# Mutating a minibinder against a DUF6508 protein

The target is a DUF6508 domain-containing protein from Pseudomonas coleopterorum, possibly just one domain of it. Its binding site combines helices with neighboring loops.

Target sequence: MVALKPLSKQTIDLVIQRAPPSWPNAKDAKQRAFDPSGLWSFLITVYFTDFMQPFDWQTEFSDGLPSTTDLTLIDHLSLEQLHKLLIAHIRKDHFCTDYLKELVESGYLSKLLARLATLRQAMP

Starting binder, 64 residues with three helices: MSIAAKLRQAFLDVAERGEGLPRKERKREFLKEFRRFIRENGGSMSPAEHRFAEKQYERQLDLF

Folding the sequences together gives this model.
Amino acid sequence: MVALKPLSKQTIDLVIQRAPPSWPNAKDAKQRAFDPSGLWSFLITVYFTDFMQPFDWQTEFSDGLPSTTDLTLIDHLSLEQLHKLLIAHIRKDHFCTDYLKELVESGYLSKLLARLATLRQAMP
Amino acid sequence: MSIAAKLRQAFLDVAERGEGLPRKERKREFLKEFRRFIRENGGSMSPAEHRFAEKQYERQLDLF
């Protein structure tokens, strides 16, 4: 297990800010049509900051990424666990056509970003 | 506006214009935008600003 450089409050705030408003938040997912637009702009921001850090995500997630239909894990993620999970999903998109687009459409990415916002609020 | 802020905005602008394009076409539009940025701003950029811009361009290529 490789420790990531801790995210600054500034980096987290910028990433949350760049999630388009058209993406449903966890509380409103049923009431909004999912719209994947703005995904490239979001990734531009993520790659412009120190959010993307190298680690061997294929080895650390060798048992597979968590199910995107089982949302109970999300509430238990630490900041570092969430950071690694988000990086892994972003990296997987290079190997699976439309992977992140589907995570936006299902609302899963929005739920991960809502957890990031919750953990941000708890930072000292 | 700083060169870093202008560059970030240029990258965001090409991403907005190219929303929905296939990955190869997004890469092509991104390369065209970076060349435009350097053509328009390069004469007023310090060597350090040039190195910064090229480093950011290379980092963003990981998207493609």

The target's helices present a hydrophobic patch of Trp40, Leu43, Ile44, Tyr47 and Phe48. Its polar features include Arg18, Arg91, Asp93 and the loop around Ser37.

All structures here, and every verdict on whether binding rises, falls or stays level, come from computation rather than measurement. Each mutant is made from and compared with the parent, the best design so far. Mutated residues always belong to the binder, and the partners they touch to the target.

## A15Y and F64S

Ala15 in helix 1 rests against Trp40 and Ser41, and the terminal Phe64 also touches Trp40. Predicted binding deteriorates versus the parent. No reliable complex emerges; tyrosine may crowd the interface, or serine may leave Trp40 less covered.

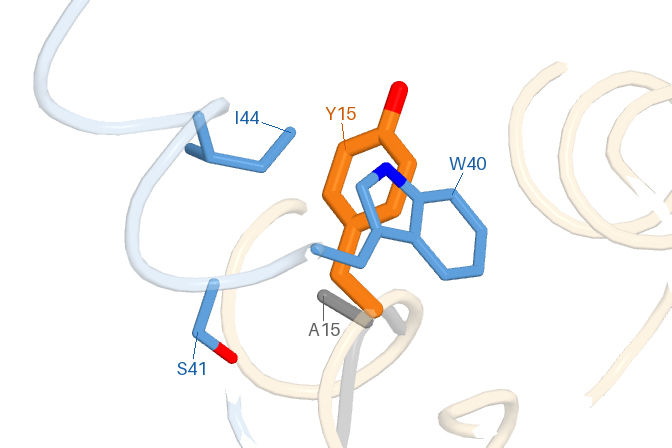
A15Y near target Trp40, Ser41 and Ile44, with the old side chain gray, the new one orange and target residues blue. In every panel, a dashed line is a polar contact in that particular model; some don't hold up in repeat predictions, and the text doesn't count them.

## G18Y, Q56E and Q60W

Gly18 in helix 1 grazes Trp40. In helix 3, Gln56 meets Phe48, while Gln60 touches Ile44 and Tyr47 and hydrogen-bonds to the Ile44 backbone. This mutant is predicted to hold the target more weakly than the parent. Its placement is uncertain, but added bulk or a charge beside Phe48 could be responsible.

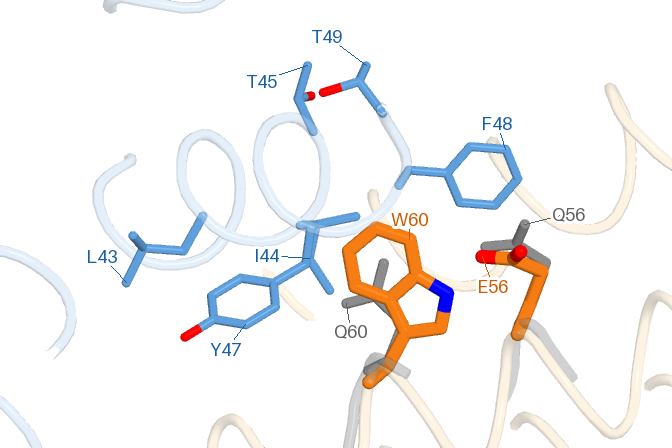
Q60W and Q56E overlaid near target Ile44, Tyr47 and Phe48.

## L12V, E16Q and R26Y

In helix 1, Leu12 contacts Arg18, Ser41 and Ile44, and Glu16 brushes Ser41. Arg26 in helix 2 lies against Trp40. Computed affinity is compromised. Without a dependable model, valine's shorter reach is only one possible cause.

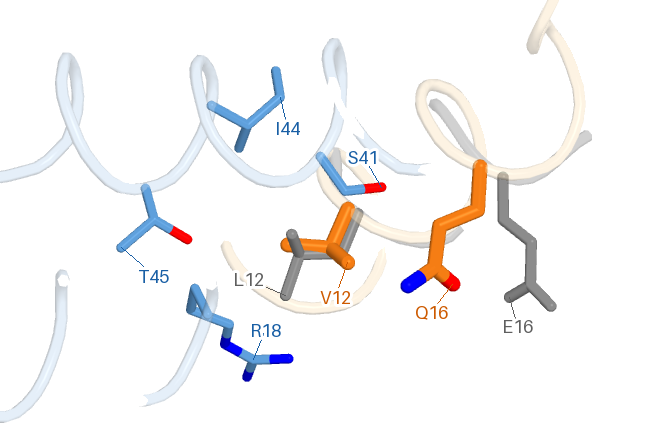
L12V and E16Q overlaid near target Arg18, Ser41 and Ile44.

## R26W, R59W and D62L

Arg26 touches Trp40. In helix 3, Arg59 hydrogen-bonds to the Tyr47 and Thr49 backbones, while Asp62 touches Tyr47 and bonds through its own backbone to His94. The predicted outcome is essentially no change in affinity, and the parent stays.

The binder sits differently, with Trp26 on target Phe48, Trp59 on target Arg18 and Gln31, and Leu62 lacking a consistent partner. The new contacts may offset those lost.

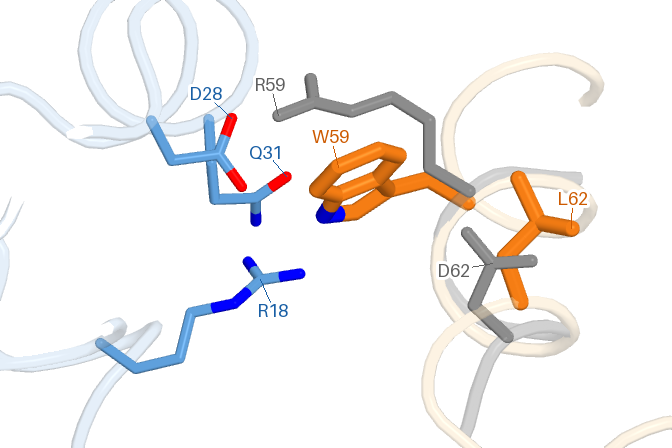
R59W and D62L, with the binders superimposed, near target Arg18, Asp28 and Gln31.

## L12Y, A15T and E16N

These helix 1 positions surround target Ser41, with Leu12 also reaching Arg18 and Ile44, and Ala15 reaching Trp40. Binding is predicted to deteriorate. The mutant cannot be placed reliably; larger side chains at 12 and 15 may not fit.

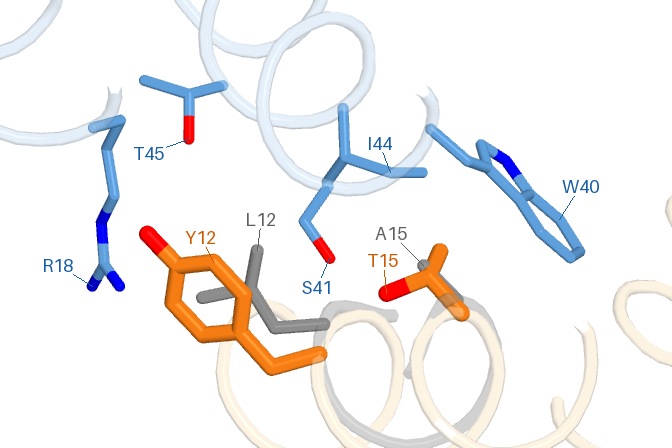
L12Y and A15T overlaid near target Arg18, Trp40, Ser41 and Ile44.

## R8F

Arg8 in helix 1 touches Phe48 but lies near the like charge of target Arg18. In the R8F mutant, the modelled bond with the target is far stronger, making it the new parent.

Phe8 nestles against Ile44, Thr45 and Phe48, probably both relieving repulsion and burying more hydrophobic surface. Elsewhere, binder Glu19 gains a hydrogen bond to Ser37, while binder Arg23 loses its hydrogen bond and salt bridge to Asp93.

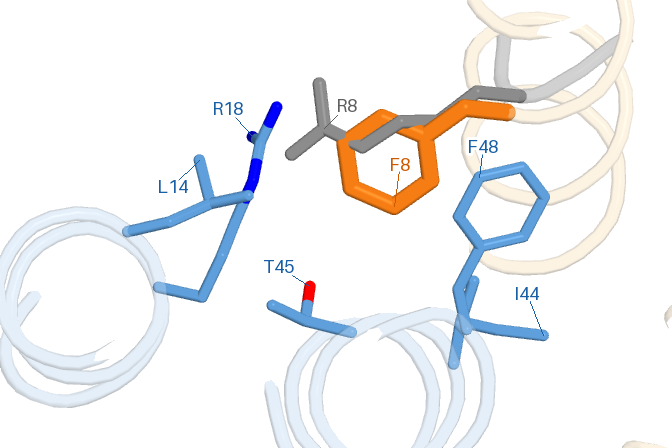
R8F among target Leu14, Arg18, Ile44, Thr45 and Phe48.

## R59K and L63I

In this parent's helix 3, Arg59 hydrogen-bonds to the backbones of Tyr47, Thr49 and Met52, and Leu63 touches Leu43, Ile44 and Tyr47. Predicted affinity is improved, and both mutations are carried forward.

Lys59 keeps the Tyr47 and Thr49 bonds. Ile63, which branches closer to the backbone, adds Trp40 to leucine's partners, and binder Arg23 regains its salt bridge with Asp93. Fuller packing may explain the gain, though this mutant cannot separate the two mutations.

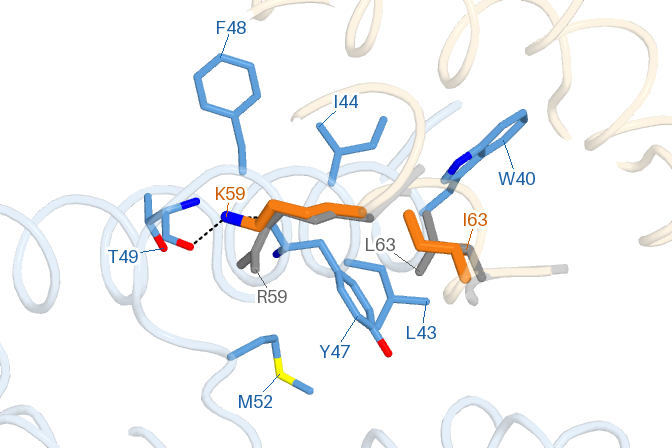
L63I and R59K near target Trp40, Leu43, Ile44, Tyr47 and Thr49.

## S2T, E33A and F34Y

Ser2 in the binder's opening loop and Glu33 and Phe34 in its helix 2 make no lasting target contact. The prediction is a gain of affinity, so all three mutations join the parent.

The replacements have no steady partners either. Binder Ala15 recovers its contact with Ser41, but the contacts do not otherwise explain the gain.

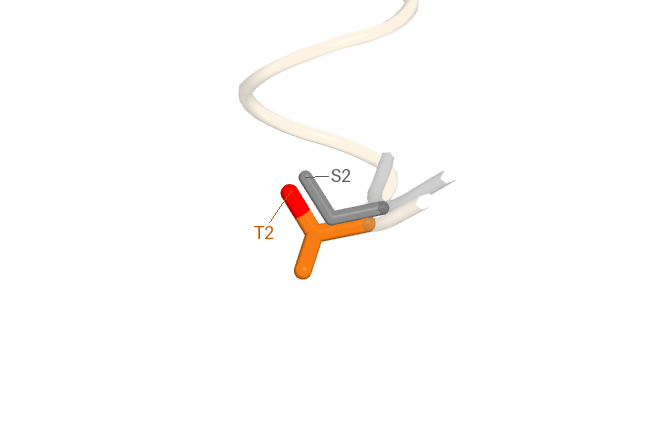
S2T, with no target residue close enough to draw.

## A15G

The methyl group of Ala15 sits against Trp40 and Ser41. Predicted binding deteriorates sharply versus the parent.

Gly15 only skims Ile44. Binder Phe11, Leu12 and Val14 lose contact with target Ile44, Arg18 and Trp40 respectively, although binder Lys59 gains a bond to the Phe48 backbone. Glycine probably leaves a gap and loosens the helix, so the effect spreads to its neighbors.

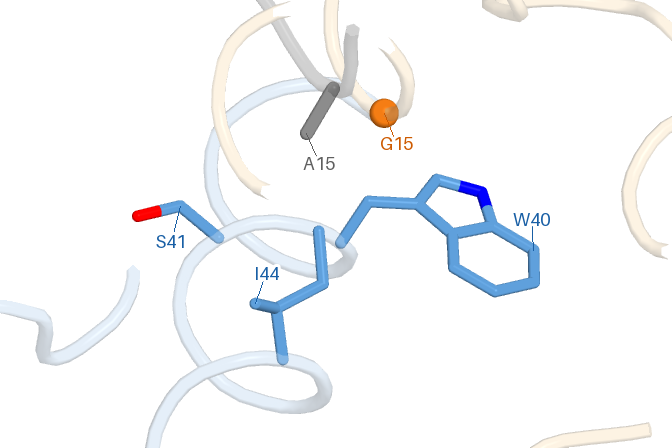
A15G beside target Trp40, Ser41 and Ile44.

## Q60Y

Gln60 leans on Ile44 and hydrogen-bonds to its backbone. The Q60Y mutant is expected to hold the target far more weakly. No trustworthy arrangement is found; the rigid ring probably cannot reproduce that bond in the space glutamine occupies.

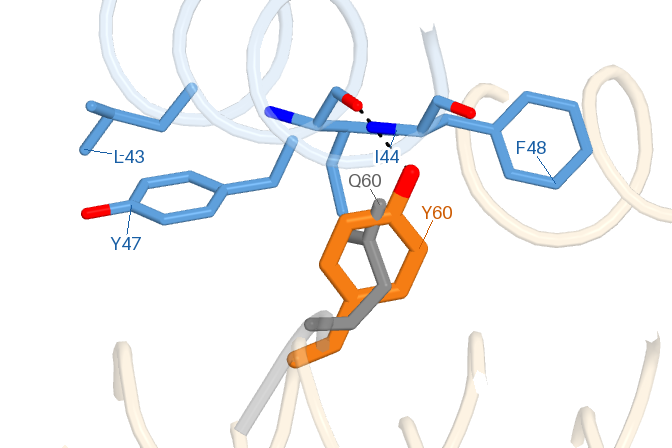
Q60Y beside target Leu43, Ile44, Tyr47 and Phe48.

## F11I and R26H

Phe11 in helix 1 covers Ile44 and Phe48. Arg26 touches Trp40 and, in this parent, forms a salt bridge with Asp35. Computed affinity is severely compromised.

The binder shifts, with Ile11 keeping the same partners and His26 moving to Phe48. Short and mostly neutral, histidine is unlikely to replace the salt bridge, though losing the Phe11 ring may also matter.

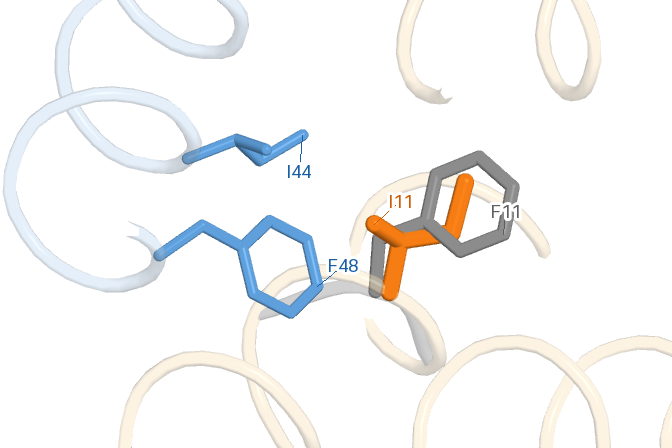
F11I, with the binders superimposed, near target Ile44 and Phe48.

## A15E and D62T

Ala15 faces Trp40 and Ser41, while Asp62 touches Tyr47 and now pairs with Arg91. The predicted outcome is a large loss of affinity. The geometry is unresolved, but glutamate may force a charge into a tight space, and threonine cannot form the salt bridge.

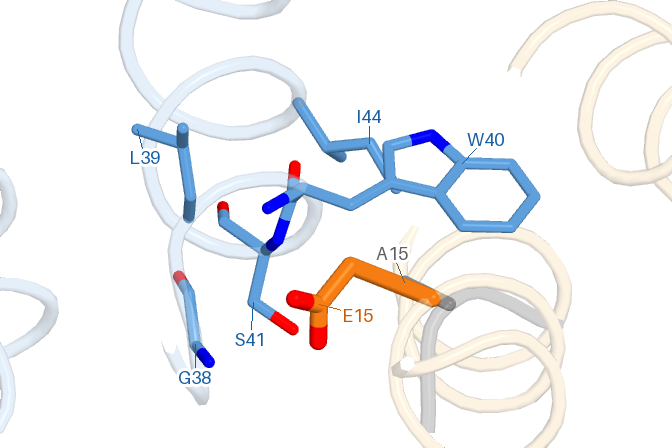
A15E overlaid near target Trp40, Ser41 and Ile44.

## E19R and L21K

In the loop after helix 1, Glu19 hydrogen-bonds to Ser37 and the Gly38 backbone, and Leu21 brushes target Phe34. Modelled binding deteriorates greatly, and no convincing complex forms. Arginine's side chain donates hydrogen bonds where glutamate's accepts them, which may disrupt the contact between the loops.

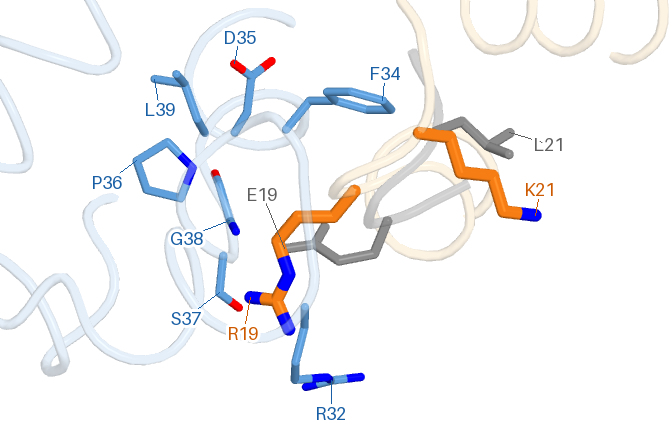
E19R and L21K overlaid near target Phe34, Ser37 and Gly38.

## A15N and G18I

Ala15 meets Trp40 and Ser41, and Gly18 just reaches Trp40. In this mutant, the predicted bond with the target is much weaker.

Asn15 bonds to the Ser37 backbone and touches Trp40 and Ile44, while Ile18 finds no stable partner. Binder Phe30 and Lys59 gain contacts, but the helix 1 contacts lost with A15G vanish again. The new interactions apparently cannot repay the disturbed packing.

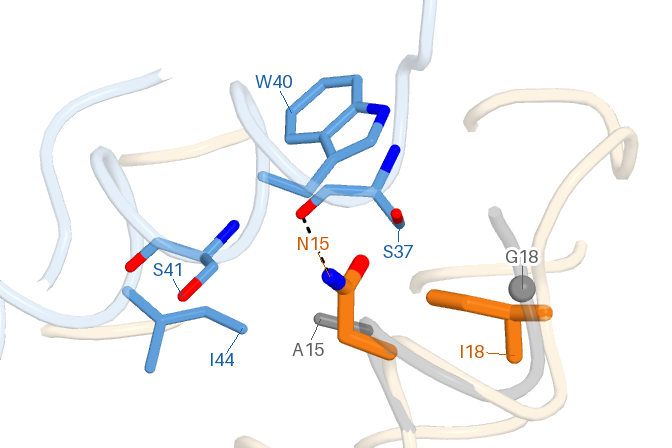
A15N and G18I near target Ser37, Trp40, Ser41 and Ile44.

## A4L, L12G and D62F

Ala4 in helix 1 grazes Phe48, Leu12 spans Arg18, Ser41 and Ile44, and Asp62 engages Tyr47 and Arg91. Expected affinity is heavily compromised. No dependable structure results; removing the leucine side chain and the salt bridge could both contribute.

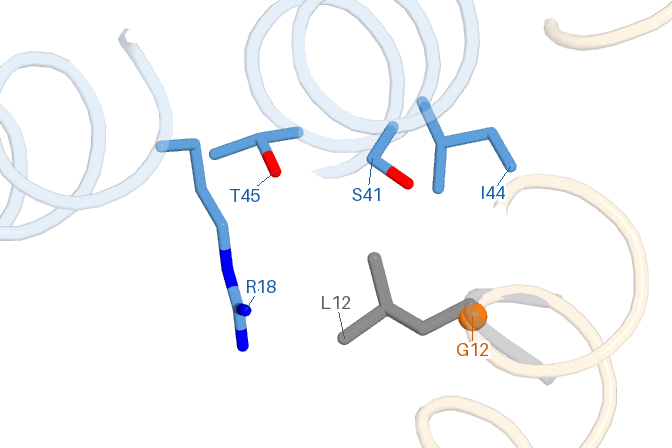
L12G overlaid near target Arg18, Ser41 and Ile44.

## F11S, L21K and R26I

Phe11 covers Ile44 and Phe48, Leu21 skims target Phe34, and Arg26 engages Asp35 and Trp40. A large loss of affinity is predicted. The binder's position is uncertain, but lost aromatic packing and lost charge pairing are plausible causes.

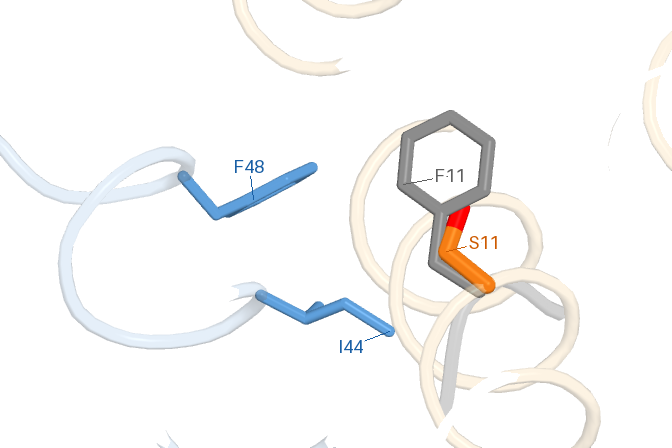
F11S overlaid near target Ile44 and Phe48.

## I63L

Ile63 touches Trp40, Leu43, Ile44 and Tyr47, and this mutation restores the starting residue. Predicted binding deteriorates versus the parent.

Leu63 keeps every partner except Trp40. This reversal isolates the benefit of isoleucine, which likely comes from reaching that ring. The contribution of R59K remains unknown.

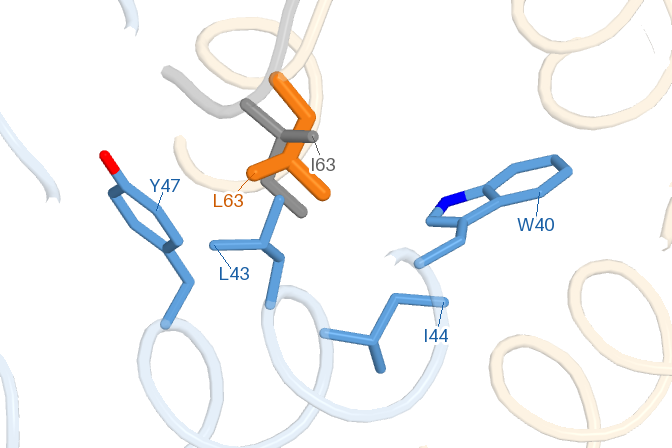
I63L beside target Trp40, Leu43, Ile44 and Tyr47.

## G18I, E19L and R26Y

Gly18 grazes Trp40, Glu19 bonds to Ser37 and Gly38, and Arg26 engages Asp35 and Trp40. This mutant's computed hold on the target is far weaker.

The binder repositions, with Leu19 against Met52, Gln53, Pro54 and Arg91, Tyr26 brushing Tyr47, and Ile18 without a steady contact. The lost polar interactions may have helped orient it.

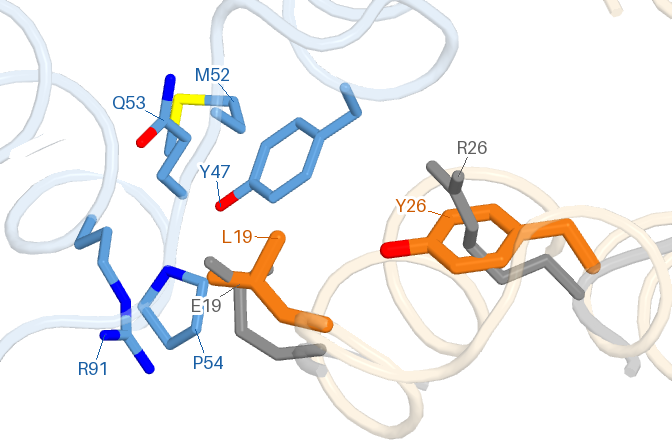
E19L and R26Y, with the binders superimposed, near target Tyr47, Met52, Gln53, Pro54 and Arg91.

## The final design

The best design carries S2T, R8F, E33A, F34Y, R59K and L63I. It is predicted to bind far better than the starting design, with a confidently modelled interface.

Final sequence: MTIAAKLFQAFLDVAERGEGLPRKERKREFLKAYRRFIRENGGSMSPAEHRFAEKQYEKQLDIF

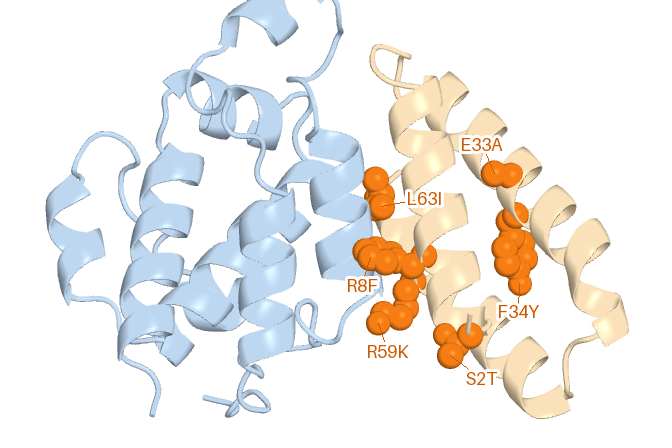
The final complex, with the target pale blue, the binder pale orange and side chains that differ from the start as orange spheres.

## What this target wants

The predictions favor hydrophobic cover over the target's patch from Trp40 to Phe48. Single mutations support binder Phe8 over arginine and Ile63 over leucine. Binder Phe11 and Leu12 extend this cover, though they were changed only in combinations.

Close fit also appears important. Alanine is favored at binder position 15, where glycine and every mutant carrying a larger residue fare worse. At position 60, hydrogen-bonding glutamine is favored over tyrosine.

Around the patch, the models pair binder Glu19 with target Ser37 and Gly38, and binder Lys59 with the target's backbone. Binder Arg23, Arg26 and Asp62 form salt bridges with target Asp93, Asp35 and Arg91 respectively, although none of these polar residues is tested alone. The predictions argue for keeping them, and against placing a positive charge at position 8 near target Arg18 or disturbing the packing of helix 1.